# Fitting a minibinder to a TetR family regulator

How can a small protein cover a stretch of oily and aromatic side chains while accommodating the charges scattered around them? That is the problem posed by this largely helical site on a TetR family transcriptional regulator from Pseudomonadota.

Target sequence: MKSPVKPAEPPKKKRARATTAAHDEKRHEIIAACASLFDRVGYHGTSMQMLADEVGLGKPTLYHYFASKGDILYEMHQLHIDAMIGGLQGDAQHGDAQPVELLESACASTLREIALHPGYVRAFMDHYAELEDKQRAEMRHRRREYFTRITNIIRDGIAKGHFREMDPELATLTFVGMCNWAYKWYPRMADEVPPEKMAKSMCQILLDGFNKR

Starting binder, a 70-residue helical miniprotein: MDELDRLLELALFDFLEFVQDQGDDIGFDLSPEEMPEIMRLYRRFNRRMIRFFVSLDGDDFDEFLEFFRR

Predicted structure:
């Protein structure tokens, strides 16, 4: 029994080697190809060699960008949660957004991600357990951050009299659950009902149950 | 719509498992006392979503129903 498991190149040099814009563009191409492979052959059926073949790179060049498919899976998780949290910040920075508008934007961001990057969203929803322990712990923190931001929006809606009195964390779990659960059915409809229109309709339905009466 | 009602109840089970998993992923422990409110909101949400999809053409409605038949 032998085998140090480390790759031939030191990992830290990967982060310092390319111009930021060109490097990021190639990373996105690799991540998208990897998501397509996960969809076609599953996470465990995907290899770095298959990915190298898919993107037309030599394996050493691919390892310059990512040390493992697990690191690519983690990047998919980061891209999705960044889009979700970023959607909240963009609308909130306008100063006049009301709790209903902020929740509609959050739902729209989820549906937009489902429509544009269904592989990333499936990885986020279905492959969380495949993350390495440290990556999974960090992603748990990021998921909790998103949950807390939605809870604060709902709490603000209750305080302003827009929403009825309710347990804000339970309302958050219900809201986030309904939005995220759409990953199972919305891809079939995304061509016919755009994310913004679907989010508006879903939020009208869901928030009618929250509204002060 | 007896078949739709049955499909909605099966989807309720799937949704509750999903919500519990989402809570577990962030360390939120969903208590048995909290389940009935989630169930009421879910059932109300799905009935209203069906009305929305019925307002679309029939192909969209059939696609929505196929999700519940899985």
């Amino acid at each position: 029994m032998k085998s140090p498991v480390k790759p031939a190149e030191p990992p830290k040099k990967k982060r310092a080697r390319a111009t930021t814009a060109a490097h990021d563009e190639k990373r996105h191409e690799i991540i998208a190809a990897c998501a397509s492979l996960f969809d076609r052959v599953g996470y465990h059926g995907t290899s770095m060699q298959m990915l190298a073949d898919e993107v037309g790179l030599g394996k050493p060049t691919l390892y310059h960008y990512f040390a493992s498919k697990g690191d690519i899976l983690y990047e998919m998780h980061q891209l999705h949660i960044d889009a979700m949290i970023g959607g909240l910040q963009g609308d909130a920075q306008h100063g006049d957004a009301q709790p209903v508008e902020l929740l509609e934007s959050a739902c729209a961001s989820t549906l937009r991600e489902i429509a544009l990057h269904p592989g990333y969203v499936r990885a986020f929803m279905d492959h969380y357990a495949e993350l390495e322990d440290k990556q999974r712990a960090e992603m748990r923190h990021r998921r909790r951050e998103y949950f807390t931001r939605i809870t604060n929006i709902i709490r603000d809606g209750i305080a302003k009299g827009h929403f009825r009195e309710m347990d804000p964390e339970l309302a958050t779990l219900t809201f986030v659950g309904m939005c995220n659960w759409a990953y199972k059915w919305y891809p079939r409809m995304a061509d016919e009902v755009p994310p913004e229109k679907m989010a508006k309709s879903m939020c009208q339905i869901l928030l009618d149950g929250f509204n002060k009466r | 719509m007896d078949e739709l009602d049955r499909l909605l109840e099966l989807a309720l089970f799937d949704f509750l498992e999903f919500v519990q998993d989402q809570g577990d992923d962030i360390g939120f422990d969903l208590s048995p006392e909290e389940m009935p409110e989630i169930m009421r909101l879910y059932r109300r949400f799905n009935r209203r979503m069906i009305r929305f999809f019925v307002s679309l053409d029939g192909d969209d409605f059939d696609e929505f129903l196929e999700f519940f038949r899985r």

All structures and binding changes here are computational predictions, not observations. Each variant is built from and compared with the working design, the best one so far.

## 1. F67T

In which direction does F67T move binding?

Result: Upward, with binding predicted to improve.

On binder helix 3, threonine keeps phenylalanine's contacts with target Lys184 and Trp185, so the ring appears dispensable. Binder Asp14 also settles against target Lys184, and binder Glu63 gains a salt bridge to target Arg188, which may contribute. F67T is kept.

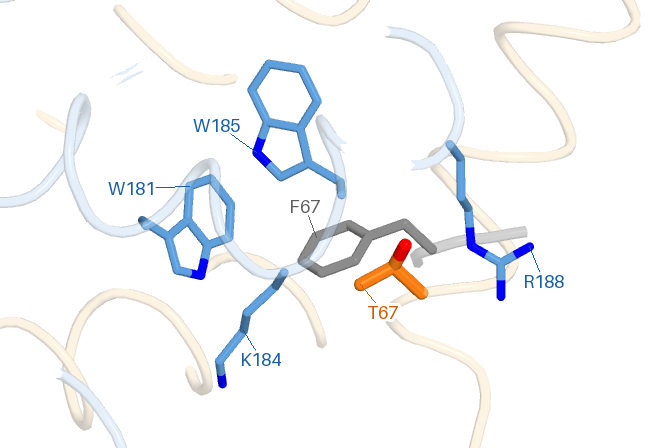
F67T near target Trp181, Lys184, Trp185 and Arg188, with the old side chain gray, the new one orange and target residues blue. Throughout, dashed lines are the polar contacts of just the one model drawn; some don't hold up in repeat predictions, and the text doesn't count them.

## 2. V19W+F64M+F68V

Does V19W+F64M+F68V retain, exceed or fall short of the working design's binding?

Result: It is predicted to fall far short.

Beforehand, binder Val19, Phe64 and Phe68 touch target Leu173, Trp185 and Trp181, respectively. The variant cannot be placed reliably, so its contacts are unknown and no single mutation can be blamed. All three are dropped.

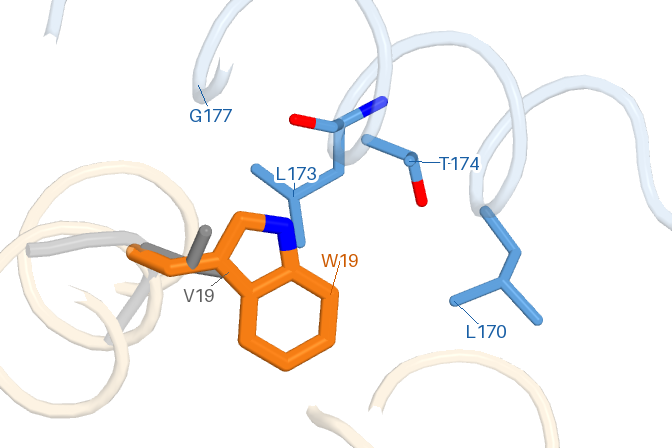
V19W with target Leu170, Leu173, Thr174 and Gly177.

## 3. D14I

Weaker or stronger: the binder with D14I?

Result: Weaker, as modelled.

Asp14, on binder helix 1, hydrogen-bonds to target Trp181 and forms a salt bridge with target Lys184. Isoleucine touches Trp181 but can make neither polar bond, which probably explains the loss. Binder Ala11, Phe15 and Tyr42 also lose contact with that tryptophan. Asp14 stays.

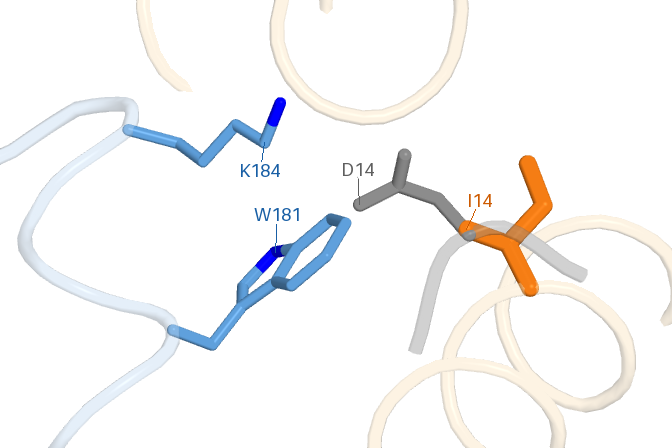
D14I beside target Trp181 and Lys184.

## 4. E63K

Will E63K let the binder engage the target more strongly?

Result: Yes, stronger binding is predicted.

On binder helix 3, Glu63 pairs with target Arg188. Lysine still lies against that arginine but pairs with target Glu192 instead. Because binder Asp60 is also near Glu192, a positive charge plausibly suits this acidic neighborhood. E63K is kept.

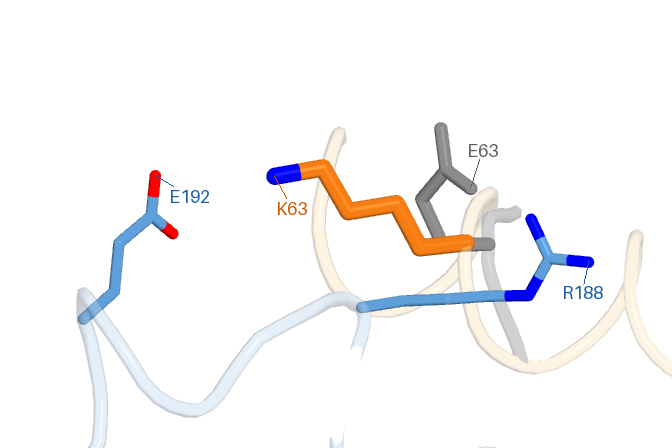
E63K with target Arg188 and Glu192.

## 5. T67Q

What is the verdict on T67Q?

Result: Detrimental to predicted binding.

In the working design, binder Thr67 touches target Lys184 and Trp185 and hydrogen-bonds to target Arg188. Glutamine holds no lasting contact, perhaps because it is too flexible to settle where threonine and phenylalanine both do. Thr67 stays.

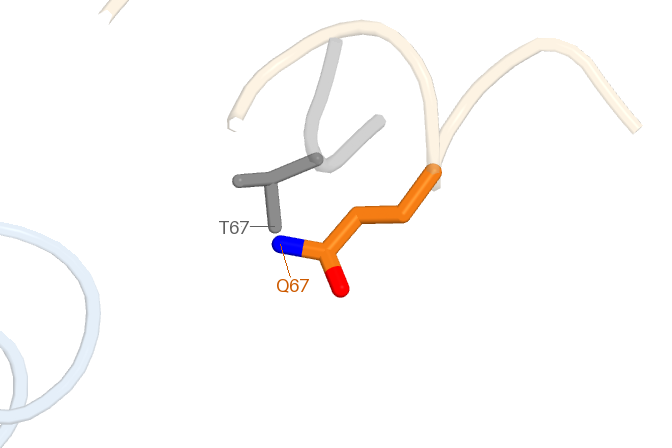
T67Q, with the old binder laid onto the new pose.

## 6. F53V

What is the likely effect of F53V?

Result: A loss in binding is expected.

Phe53 reaches from binder helix 2 to target Trp185 and Met189. Valine, apparently too short, makes no persistent contact. Binder Tyr42 and Phe64 also leave target Trp181, and new contacts from binder Phe28 and Leu56 seem not to compensate. Phe53 stays.

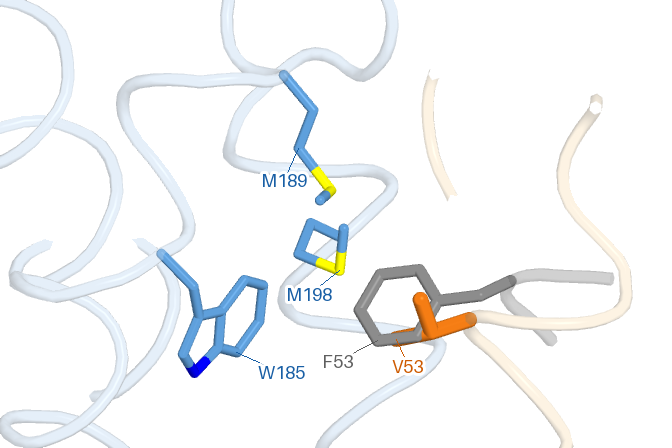
F53V with target Trp185, Met189 and Met198.

## 7. V19G+D60R+K63W

Which way does binding move with V19G+D60R+K63W?

Result: Downward, with a large predicted loss.

Glycine at binder position 19 nearly abandons target Leu173. On binder helix 3, Arg60 replaces a like-charge approach to target Glu192 with a salt bridge, while Trp63 gives up its own bridge to Glu192 but stays against target Arg188. Glycine might also loosen binder helix 1, though these effects cannot be separated. None is kept.

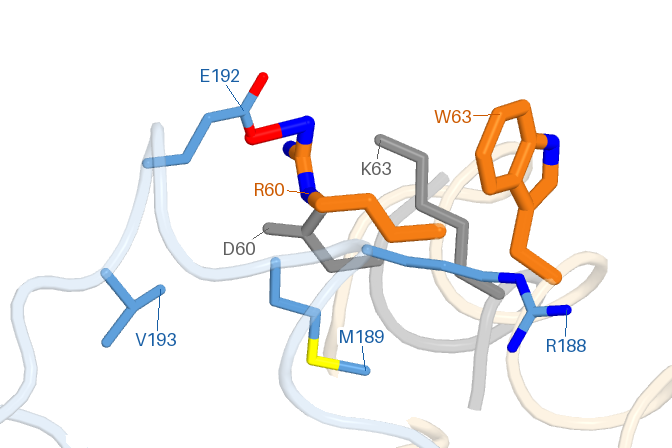
K63W and D60R with target Arg188, Met189, Glu192 and Val193.

## 8. F68W

Does F68W match, exceed or fall short of the working design?

Result: Its computed binding falls short.

Either ring on binder helix 3 rests against target Trp181. With tryptophan, binder Tyr42 loses Trp181 and binder Arg40 approaches the like-charged target Arg164. These shifts may outweigh a new hydrogen bond from binder Thr67 to the backbone of target Lys184. Phe68 stays.

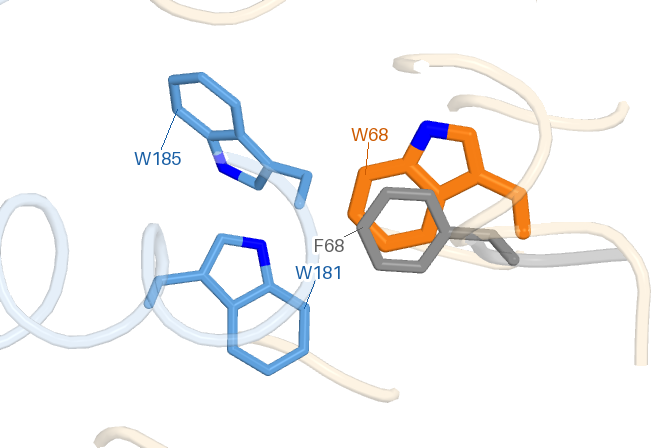
F68W beside target Trp181 and Trp185.

## 9. R48G+E66D

Is the binder weaker or stronger with R48G+E66D?

Result: Stronger, by prediction.

Arg48 on binder helix 2 leans on target Ile205, which glycine hardly reaches. On binder helix 3, residue 66 only grazes target Arg188 before and after, while binder Asp59 moves near the like-charged target Glu192. The contacts do not explain the gain. Both mutations are kept.

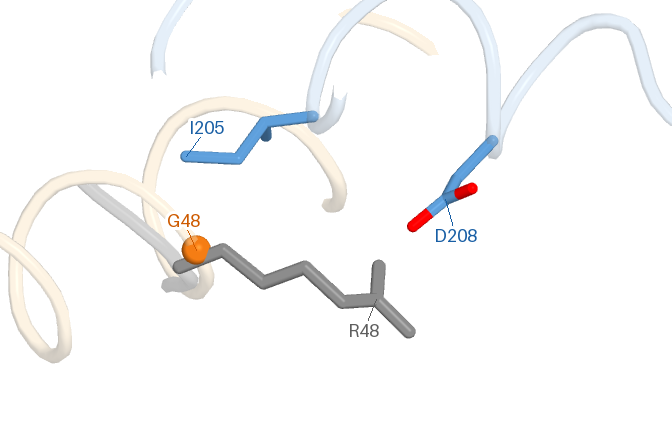
R48G with target Ile205 and Asp208.

## 10. D25E

Will D25E make the binder hold the target more strongly?

Result: No, predicted binding is about the same.

Both acids, on binder helix 1, touch target Tyr128 and form a salt bridge with target Arg143. The extra methylene seems to add nothing, and Asp25 stays.

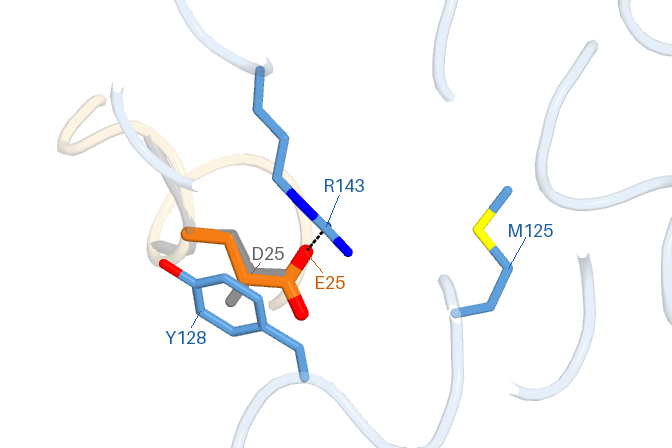
D25E with target Met125, Tyr128 and Arg143.

## 11. F15L

What is the verdict on F15L?

Result: Beneficial to modelled binding.

Phe15 on binder helix 1 covers target Gly177, Met178 and Trp181, whereas leucine keeps only Trp181. However, binder Tyr42 trades Trp181 for target Thr174, hydrogen-bonding to its backbone, and binder Phe53 gains target Met198. The smaller side chain may let its neighbors seat better. F15L is kept.

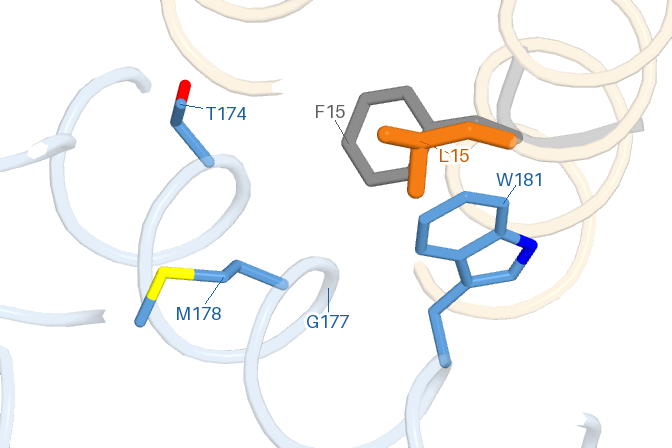
F15L with target Thr174, Gly177, Met178 and Trp181.

## 12. F52Y

What is F52Y likely to do?

Result: It is predicted to weaken binding.

On binder helix 2, tyrosine preserves phenylalanine's contacts with target Met198 and Ser201 and adds a hydrogen bond to that serine. These contacts do not explain the loss, although stripping water from a hydroxyl can cost more than its bond returns. Phe52 stays in the working design.

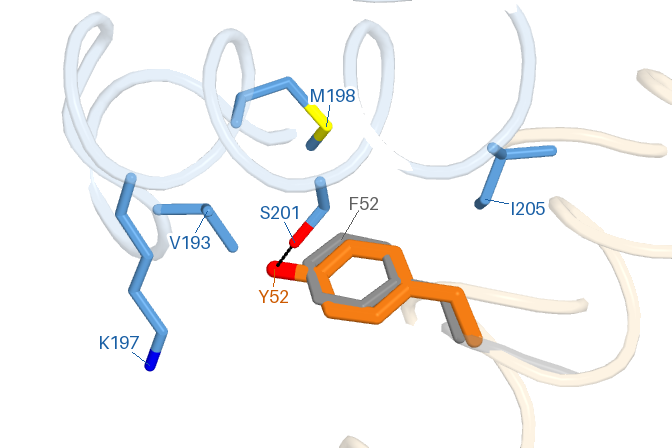
F52Y with target Met198, Ser201 and their neighbors.

## 13. F45W+F52Y+D60I

In which direction does F45W+F52Y+D60I shift binding?

Result: Upward, as computed binding improves.

On binder helix 2, Trp45 keeps phenylalanine's contacts with target Met178, Met202, Ile205 and Leu206, adds target Trp181 and hydrogen-bonds to the Met202 backbone. Binder Tyr52 again bonds to target Ser201. On binder helix 3, Ile60 removes a negative charge beside target Glu192 and lies against that residue, Met189 and Val193.

Some contacts disappear, including the salt bridge from binder Arg44 to target Asp208. Since F52Y alone is unfavorable, the other mutations plausibly drive the gain, but neither is tested separately. All three are kept.

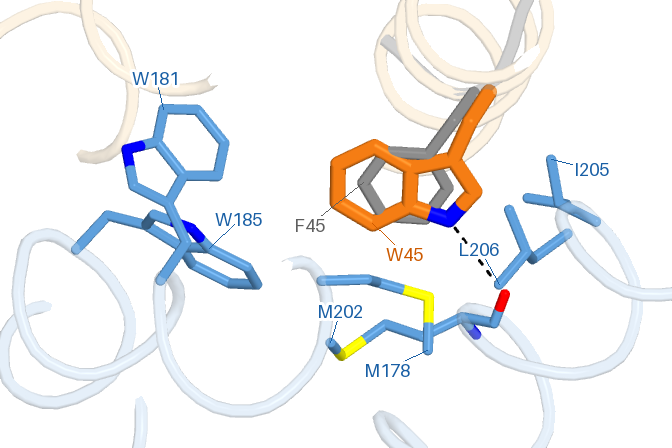
F45W among target Met178, Trp181, Trp185, Met202, Ile205 and Leu206.

## 14. V19I

Does V19I retain, exceed or fall short of the working design's binding?

Result: It falls short in the prediction.

On binder helix 1, isoleucine keeps valine's contact with target Leu173 and adds target Gly177, but binder Tyr42 loses its hydrogen bond to target Thr174. The extra bulk may disturb a close fit. Val19 stays.

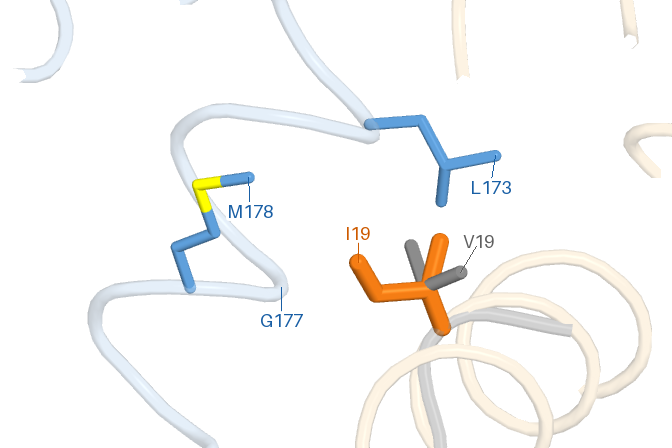
V19I with target Leu173, Gly177 and Met178.

## 15. R44N

Weaker or stronger: the binder with R44N?

Result: Neither, with little change predicted.

Arg44 on binder helix 2 touches target Asp208 and hydrogen-bonds to the backbone of target Ile205. Asparagine merely brushes Ile205, suggesting that those contacts contribute little overall. Arg44 stays.

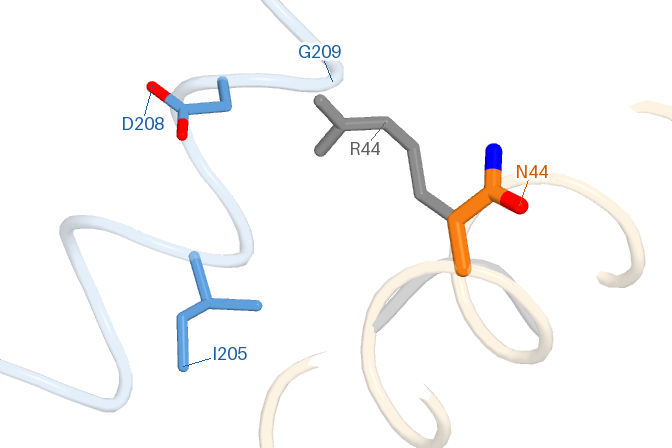
R44N with target Ile205, Asp208 and Gly209.

## What this target wants from a binder

The best design carries F15L+F45W+R48G+F52Y+D60I+E63K+E66D+F67T. It is predicted to bind far better than the start, with a confidently modelled interface.

Final sequence: MDELDRLLELALFDLLEFVQDQGDDIGFDLSPEEMPEIMRLYRRWNRGMIRYFVSLDGDIFDKFLDTFRR

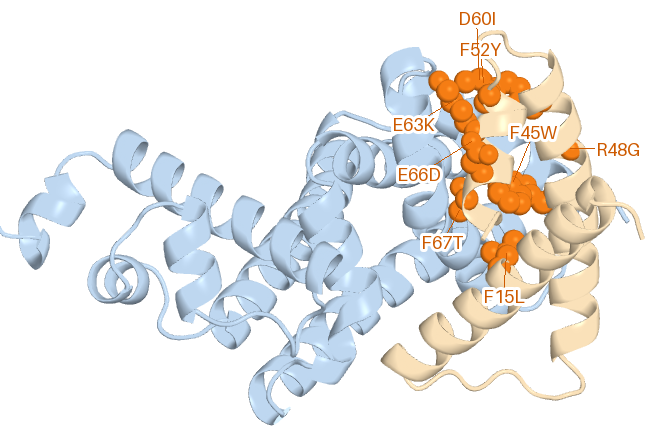
The final complex, with the target pale blue, the binder pale orange and side chains that differ from the start as orange spheres.

The predictions favor a hydrophobic core around target Trp181, Trp185 and the nearby methionines, with side chains sized to each position. On the binder, that means leucine at 15, valine at 19 and phenylalanine at 53 and 68. Binder Trp45 and Ile60 are supported only within a combination. Binder Phe18, Ile26 and Leu41 extend the interface but are untested.

Among polar binder residues, the predictions favor aspartate at 14 for target Trp181 and Lys184, lysine at 63 for target Glu192, and compact threonine at 67. Either acid serves at 25. They argue against removing the polar bonds at 14, shortening 53, enlarging 19 or 68, or assuming that an added hydrogen bond must help.